# Reshaping an antibody interface with PurS

The antibody Fv studied here covers a stretch of β-sheet, a neighbouring helix and several loops on PurS, a subunit of phosphoribosylformylglycinamidine synthase. This surface mixes aromatic side chains, charged groups and accessible backbone.

Target sequence: MIKMRVYINSKQGIIDPAGKAIRLGLLNLGYNDTKQVNCGKIIDIEFNHDNAEKAKIETKDMCEKLLANPNMENYSFEIIEREAHI

Starting Fv: VH: EVQLVESGGGLVQPGGSLRLSCVASGLTSNRDLSSWVRQAPGKGLEWVSAITGKGDFTYYSDSVKGRFTISRDSSMNTLYLQMDSLRVEDTAVYFCARQDSGRYGVVFNQQRTLHYWGQGTLVTVSS VL: QSVVTQPPSVSAAPGQKVTISCSGGSFNIFKSDVSWYQQLPGTAPKLLIYDNNQRPSGIPDRFSGSKSGTSATLDITGLQTGDEADYYCGTRDRKKDTLVFGGGTKLTVL

Predicted structure:
Amino acid sequence: MIKMRVYINSKQGIIDPAGKAIRLGLLNLGYNDTKQVNCGKIIDIEFNHDNAEKAKIETKDMCEKLLANPNMENYSFEIIEREAHI
Amino acid sequence: EVQLVESGGGLVQPGGSLRLSCVASGLTSNRDLSSWVRQAPGKGLEWVSAITGKGDFTYYSDSVKGRFTISRDSSMNTLYLQMDSLRVEDTAVYFCARQDSGRYGVVFNQQRTLHYWGQGTLVTVSS
Amino acid sequence: QSVVTQPPSVSAAPGQKVTISCSGGSFNIFKSDVSWYQQLPGTAPKLLIYDNNQRPSGIPDRFSGSKSGTSATLDITGLQTGDEADYYCGTRDRKKDTLVFGGGTKLTVL
Repeated sequence: MIKMRVYINSKQGIIDPAGKAIRLGLLNLGYNDTKQVNCGKIIDIEFNHDNAEKAKIETKDMCEKLLANPNMENYSFEIIEREAHI
Repeated sequence: EVQLVESGGGLVQPGGSLRLSCVASGLTSNRDLSSWVRQAPGKGLEWVSAITGKGDFTYYSDSVKGRFTISRDSSMNTLYLQMDSLRVEDTAVYFCARQDSGRYGVVFNQQRTLHYWGQGTLVTVSS
Repeated sequence: QSVVTQPPSVSAAPGQKVTISCSGGSFNIFKSDVSWYQQLPGTAPKLLIYDNNQRPSGIPDRFSGSKSGTSATLDITGLQTGDEADYYCGTRDRKKDTLVFGGGTKLTVL
């Protein structure tokens, strides 16, 4: 079984609404040296198979179709758990 | 600062093999994607292969798939390119290049931006 | 053969502006961000522009990039003799999941 961790974040020069809202909140709390806040997502996906190449292709397709907005966001992914049968 | 130093180039006959190495220093992240890019004499840049920082995934151009193998040794910050079944058209300067992961430490999905470059090592394939 | 098209050469006088184009019109390649590289004679390439229009630290603002539709451009203003080099655009081929460079543009400063 393969567990894939997907990271989703804003592209350089694009400020996400959550990061902007958090920065405004931090300024209101007195953290006046806060220049920029960027938020991202971590999405963990478990697969019913142990084929790393298949998982790579599937995860890329998921990111392109659903998990990330290609105009606004970057994504990356890595294997964080792999079970092998002996 | 990041420095990349390639080695292992030389003269080889068609059908032969070579192993290129790239030693990195001054790394900003162990998650940066690493690439090999080649340039034939008088020609443009051609991307060859890439490997993720953890080594989980490898990528190859169609021109080298099945003949070249990219790998890394995390304990020595060394990137390798094993080149088998070499052809005359593989003659080029081979550059080691590396992505900067950016502000999140792991950001490289649709970007194949190469922030750091070595000076290259020459591979000549001829009889 | 590169599937990303650049003019083979451009020239301009010192102090002038030059524009280098990068086009992938027949492929779904330009949904990906574009990067630009400078290769001075006898040296390794150097990143000038990433993410279409972002400059790394140390790159002067007379270098600028933009992307519109199926085309990207690199603008160089205040041209200097030291800018004489080959310039490459790079982008991701989304189908093959590979990096693709344009064919390169030789800039001559006259």

Numbering runs sequentially along each chain, without an antibody scheme. All structures and outcomes come from computation, not experiment. Each variant is built on, and compared with, the best design so far, called the incumbent.

## 1. Heavy-chain Q110N

Consider heavy-chain Q110N, which is predicted to improve binding. In CDR-H3, glutamine rests against target Y75. Asparagine keeps that contact and also packs against and hydrogen-bonds to target N74, while heavy-chain N109 gains contact with target F77. The shorter side chain seems to position its amide better. This variant becomes the incumbent.

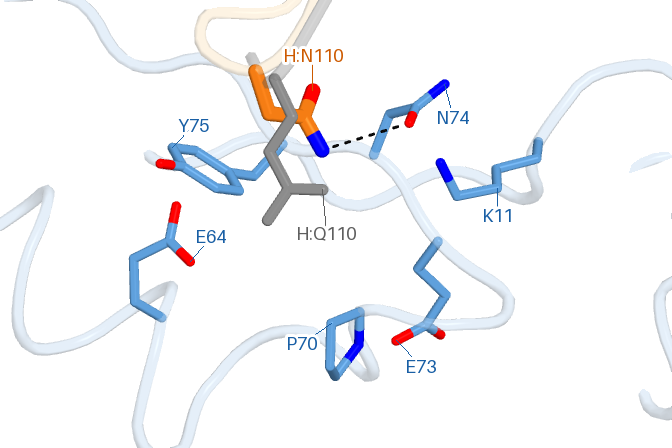
Heavy-chain Q110N, with the old side chain gray, the new one orange, and target residues including N74 and Y75 blue. The close-ups each come from a single predicted structure, whose polar contacts are dashed; some don't hold up in repeat predictions, and the text doesn't count them.

## 2. Heavy-chain Y59D + light-chain R94N

Here heavy-chain Y59D + light-chain R94N is examined. Predicted binding is greatly diminished. In the incumbent, the CDR-H2 tyrosine lies against target K56, and the CDR-L3 arginine forms a salt bridge with target E64 and a backbone hydrogen bond to K60. The variant cannot be placed reliably. Its hold on the helix may suffer, but neither mutation can be singled out, and both are dropped.

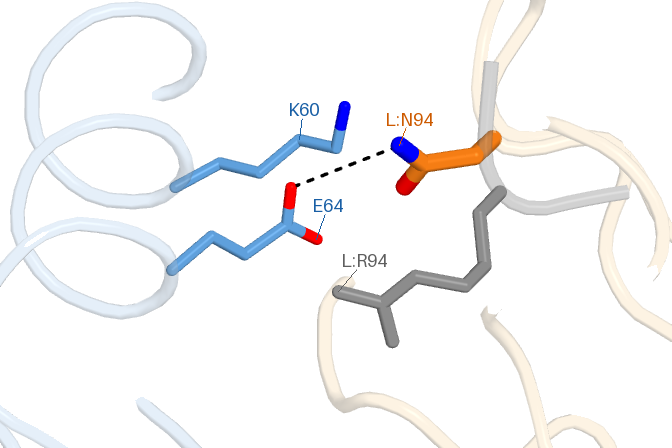
Light-chain R94N beside target K60 and E64.

## 3. Heavy-chain N109P

The mutant heavy-chain N109P shows diminished binding in the model. The CDR-H3 asparagine pairs backbone to backbone with target Y75 and touches Y75 and F77. Proline lacks a backbone NH and restricts loop shape, so it plausibly disrupts this pairing, though no dependable structure confirms that. The incumbent stays.

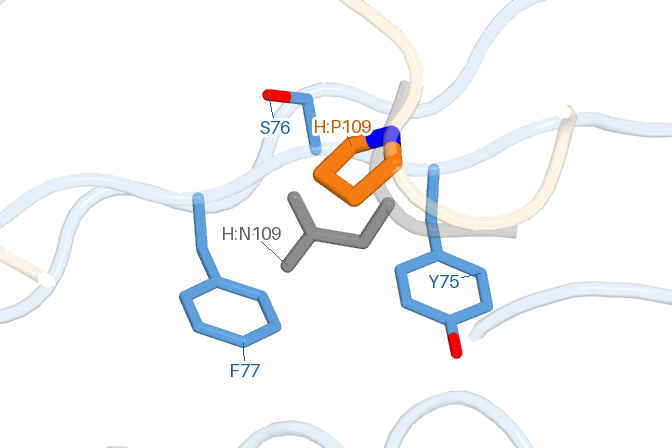
Heavy-chain N109P with target Y75, S76 and F77.

## 4. Heavy-chain T58E + F108L

Heavy-chain T58E + F108L is expected to make the antibody bind better. Heavy-chain position 58 keeps its backbone hydrogen bond to target K56. In CDR-H3, phenylalanine contacts target N9, N74, Y75 and S76, whereas leucine reaches only N74.

Meanwhile, heavy-chain R103 gains packing against target N9 and N38, and heavy-chain Y104 against target Y7, although heavy-chain D56 loses its hydrogen bond to target I79. The loop may settle better overall, but credit cannot be divided. Both mutations carry forward.

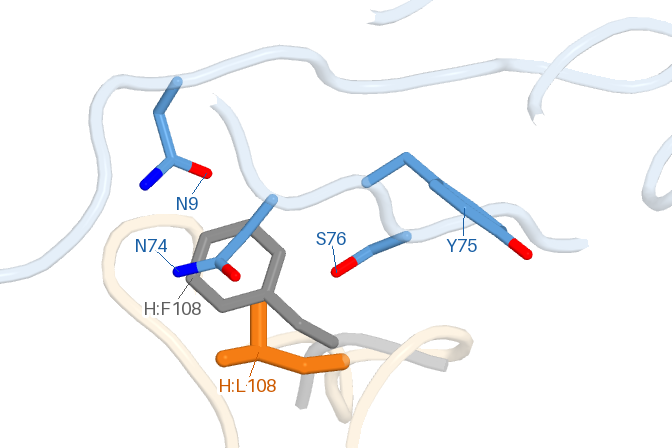
Heavy-chain F108L with target N9, N74, Y75 and S76.

## 5. Heavy-chain D100V + L108W + N109Q + light-chain R92H

Predicted affinity following heavy-chain D100V + L108W + N109Q + light-chain R92H turns out higher. Where leucine meets only target N74, tryptophan spreads across Y7, N9, N74, Y75 and S76. Glutamine preserves asparagine's contacts, including the backbone pairing, and heavy-chain position 100 makes no lasting contact either way. Histidine gives up a salt bridge with target E64 but removes a positive charge near K60.

A broad ring covering the sheet is an attractive explanation, though it is not tested alone. All four mutations enter the incumbent.

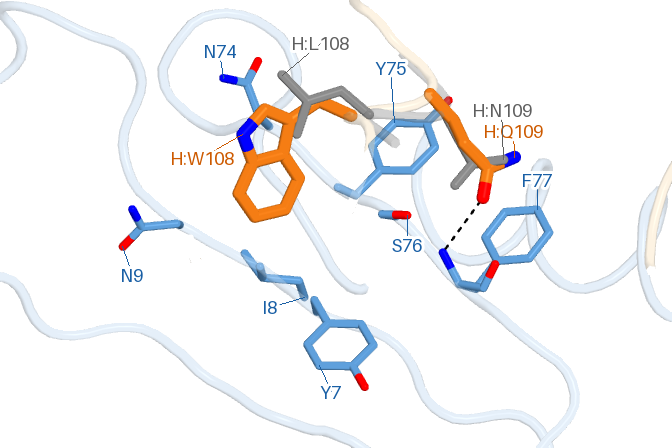
Heavy-chain L108W + N109Q with target residues including Y7, N9 and N74 through F77.

## 6. Heavy-chain F57Y + Y104T + Q109N + light-chain K31Q

For heavy-chain F57Y + Y104T + Q109N + light-chain K31Q, the computed call is far worse. In the incumbent, heavy-chain F57 nestles among target M4, K56, F77 and I79, and heavy-chain Y104 covers target Y7 and N9. Heavy-chain Q109 pairs with target Y75, while light-chain K31 grazes target P70 and N71.

No trustworthy complex emerges. Burying a hydroxyl or losing the CDR-H3 ring could each be costly. The set is discarded.

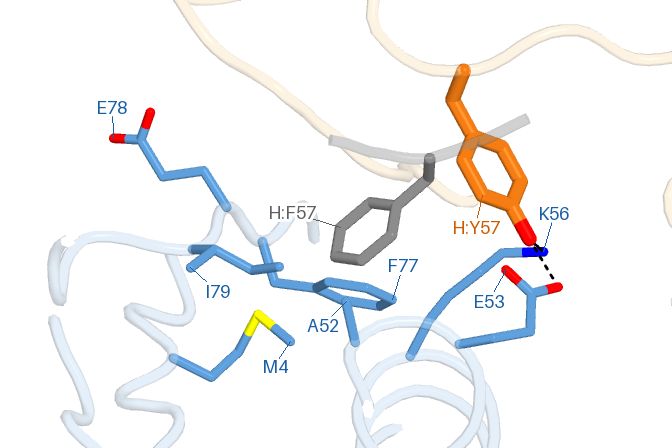
Heavy-chain F57Y among target residues including M4, K56, F77 and I79.

## 7. Heavy-chain F57K

Consider heavy-chain F57K, which is predicted to weaken binding sharply. This CDR-H2 ring occupies a largely nonpolar patch formed by target M4, F77, I79 and the stalk of K56. Lysine would bring a positive charge into that patch, beside another lysine. That reading is an inference, since the variant's placement is uncertain. Phenylalanine stays.

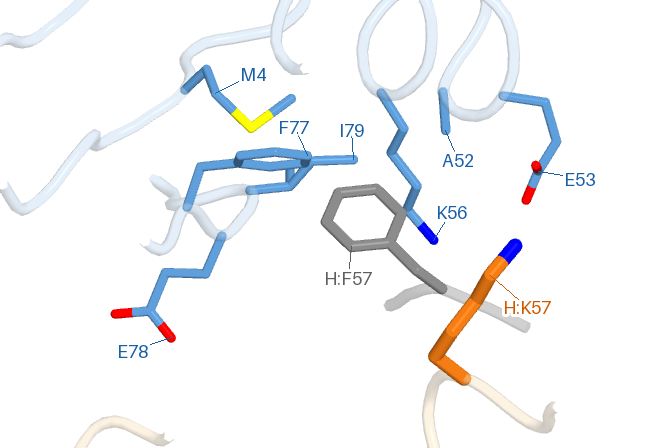
Heavy-chain F57K among target residues including M4, K56, F77 and I79.

## 8. Heavy-chain R103S

Here heavy-chain R103S is examined. Modelled binding is essentially unaffected. Serine loses the CDR-H3 arginine's packing against target N38, while heavy-chain Q109 trades packing against target Y75 for a hydrogen bond to S76. The arginine's contact appears dispensable, but with no gain, the incumbent remains.

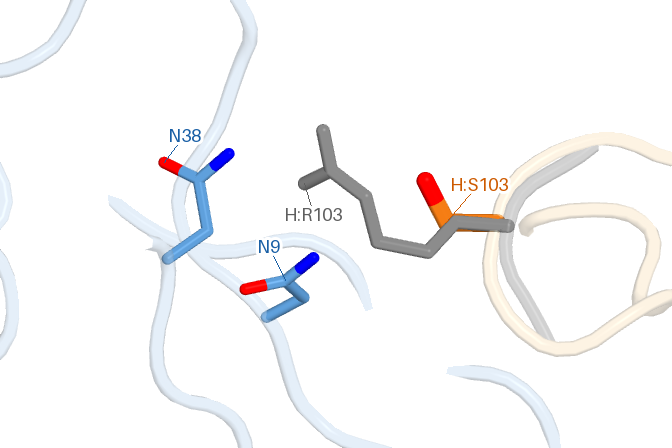
Heavy-chain R103S near target N9 and N38.

## 9. Heavy-chain Q109N + N110E

The mutant heavy-chain Q109N + N110E has greatly diminished predicted binding. Heavy-chain N110 hydrogen-bonds to the backbone of target E73 and Y75, whereas glutamate finds no stable partner. The antibody shifts, and backbone pairing with target Y75 passes from heavy-chain position 109 to W108.

Earlier incumbents tolerate heavy-chain N109, so suspicion falls on glutamate, whose carboxylate cannot donate hydrogen bonds. Neither mutation is kept.

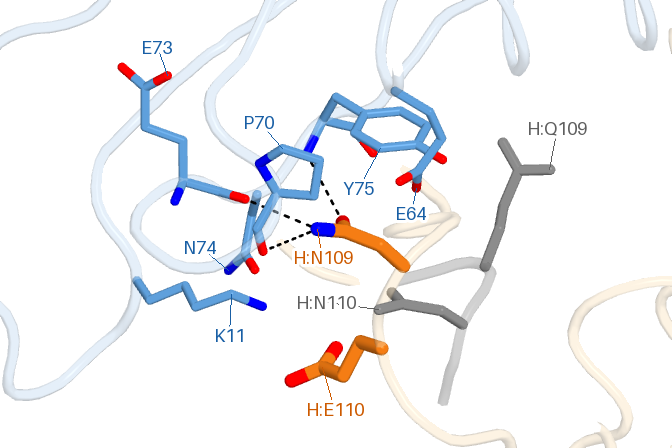
Heavy-chain Q109N + N110E near target P70 and E73 through Y75, with the old binder overlaid on the new pose.

## 10. Heavy-chain Q111N

Heavy-chain Q111N is expected to make the antibody bind better. Both amides only brush target N74 from CDR-H3. Elsewhere, light-chain D51 gains contact with target Q12, and heavy-chain Q109 loses a hydrogen bond to the backbone of target F77. These changes do not clearly explain the gain. The variant becomes the incumbent.

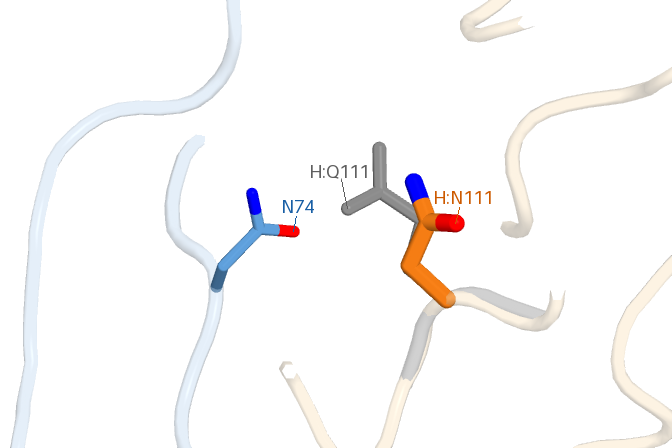
Heavy-chain Q111N beside target N74.

## 11. Heavy-chain R31L + light-chain D33L + D51I + K95R

Computed affinity following heavy-chain R31L + light-chain D33L + D51I + K95R turns out much lower. Salt bridges vanish between heavy-chain R31 and target E78, and between light-chain D33 and target K11. The new light-chain L33 and I51 merely skim target Q12, and light-chain position 95 loses its backbone hydrogen bond to target K60. Nonpolar side chains seem poor replacements at these polar sites. The incumbent stands.

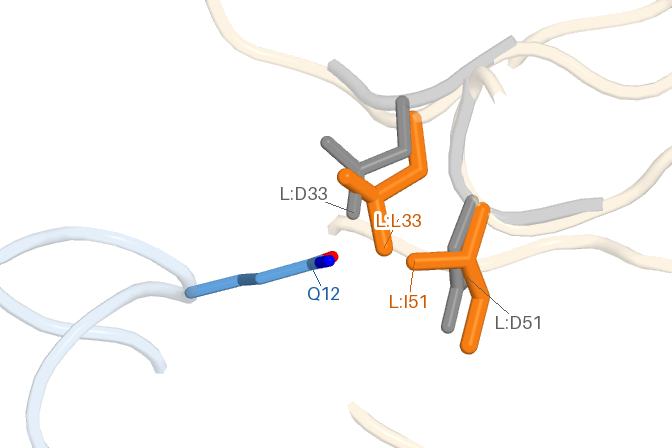
Light-chain D33L + D51I near target Q12, with the old binder overlaid on the new pose.

## 12. Heavy-chain N110S

For heavy-chain N110S, the computed call is worse. Serine hydrogen-bonds to target N74 but loses asparagine's bonds to the E73 and Y75 backbone, along with its packing. With glutamine also less favored, this CDR-H3 site appears to need both an amide and a particular reach. Asparagine is retained.

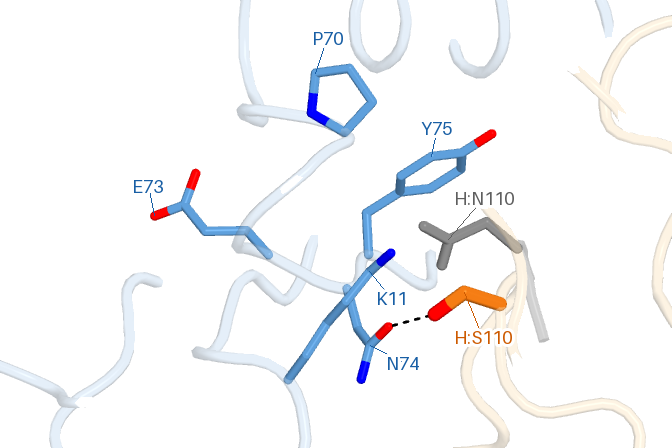
Heavy-chain N110S with target residues including E73, N74 and Y75.

## 13. Heavy-chain F57W + Y59R + V106L + light-chain R94Y

Consider heavy-chain F57W + Y59R + V106L + light-chain R94Y, which is predicted to worsen binding greatly. Tryptophan loses phenylalanine's hold on the nonpolar patch, perhaps through excess bulk, and the new arginine loses contact with target K56. The light-chain tyrosine touches target E64 but cannot form a salt bridge. Leucine adds contact with target E78, evidently without rescuing the set. None carries forward.

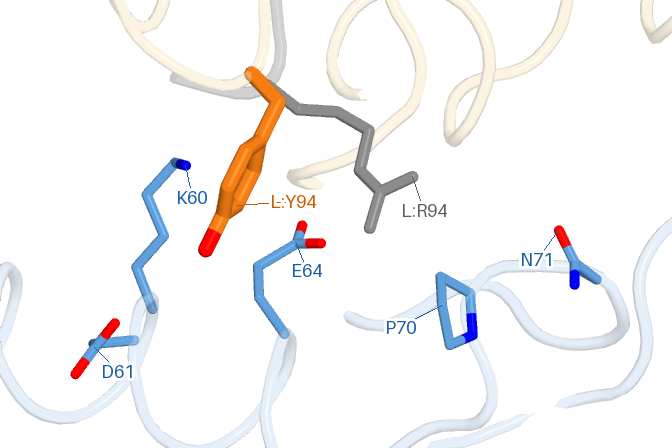
Light-chain R94Y with target residues including K60, E64 and P70.

## 14. Heavy-chain K54Y + D56I + Y104V + V107Y

Here heavy-chain K54Y + D56I + Y104V + V107Y is examined. Predicted binding falls steeply. In the incumbent, the lysine forms a salt bridge with target E78, and both it and the aspartate hydrogen-bond to the backbone of target I79. Heavy-chain Y104 covers target Y7 and N9, and the heavy-chain V107 backbone bonds to target S76.

Removing polar groups and a ring may explain the fall, but without a reliable complex the cause stays open. The incumbent holds.

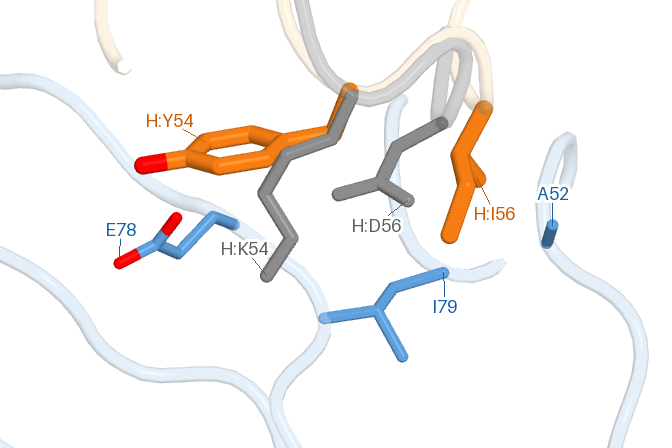
Heavy-chain K54Y + D56I near target A52, E78 and I79, with the variant overlaid on the earlier design's pose.

## 15. Heavy-chain D56E

In the mutant heavy-chain D56E, modelled binding is about the same. The longer CDR-H2 acid still touches target I79, but loses the hydrogen bond to its backbone and approaches the like-charged E78. That bond seems inessential. The incumbent keeps aspartate.

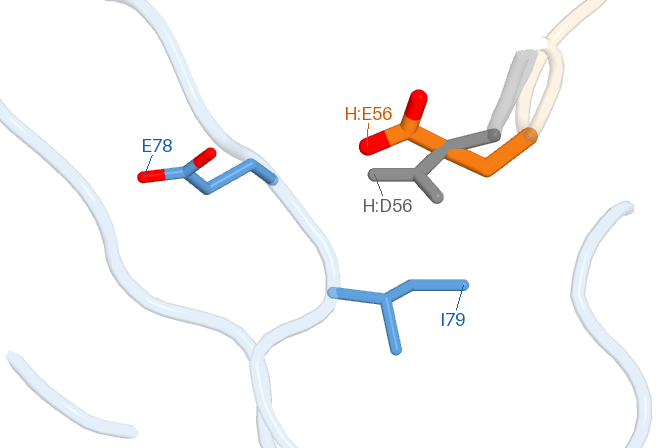
Heavy-chain D56E beside target E78 and I79.

## 16. Heavy-chain Y104W

Heavy-chain Y104W is expected to make little difference to binding. Tryptophan preserves packing against target Y7 and N9, and exchanges tyrosine's hydrogen bond to the G40 backbone for contact with C39 and G40. Either aromatic appears to serve in this part of CDR-H3. Tyrosine stays.

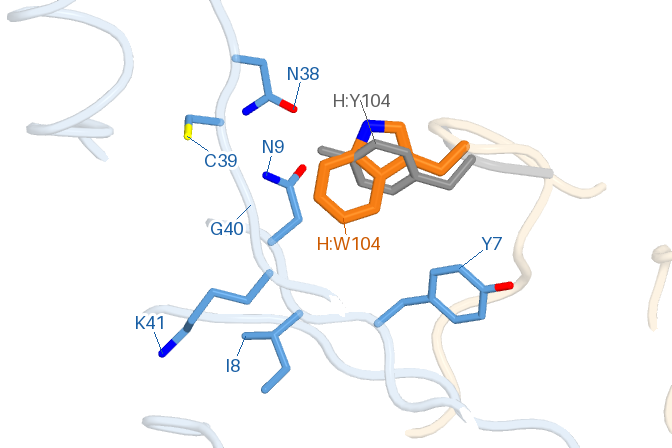
Heavy-chain Y104W with target residues including Y7, N9, C39 and G40.

## The resulting design

Variant 10 is the overall best and is predicted to bind far better than the start. It carries heavy-chain T58E + D100V + F108W + N109Q + Q110N + Q111N and light-chain R92H.

Final Fv: VH: EVQLVESGGGLVQPGGSLRLSCVASGLTSNRDLSSWVRQAPGKGLEWVSAITGKGDFEYYSDSVKGRFTISRDSSMNTLYLQMDSLRVEDTAVYFCARQVSGRYGVVWQNNRTLHYWGQGTLVTVSS VL: QSVVTQPPSVSAAPGQKVTISCSGGSFNIFKSDVSWYQQLPGTAPKLLIYDNNQRPSGIPDRFSGSKSGTSATLDITGLQTGDEADYYCGTHDRKKDTLVFGGGTKLTVL

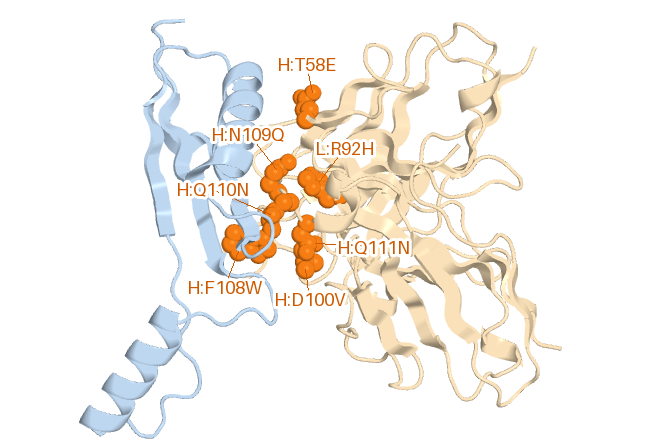
The final complex, with the target pale blue, the binder pale orange, and side chains that differ from the start as orange spheres.

## What PurS wants from a binder

Along the target strand from E73 to F77, the predictions favor a closely fitted CDR-H3. That means tryptophan across the sheet at heavy-chain 108, glutamine or asparagine with an available backbone at 109, and asparagine at 110 and 111. Tyrosine or tryptophan suits heavy-chain 104, while 103 tolerates serine and 56 takes either acid.

They also favor phenylalanine at heavy-chain 57 for the nonpolar patch. Combined mutations suggest keeping heavy-chain Y59 against target K56, along with the surrounding salt bridges: heavy-chain R31 and K54 to target E78, light-chain D33 to target K11, and light-chain R94 to target E64.

The predictions most directly disfavor lysine at heavy-chain 57, proline at 109 and serine at 110. Less directly, they argue against larger rings at heavy-chain 57, small residues at 104, an acid at 110, and uncharged replacements for those salt-bridging side chains.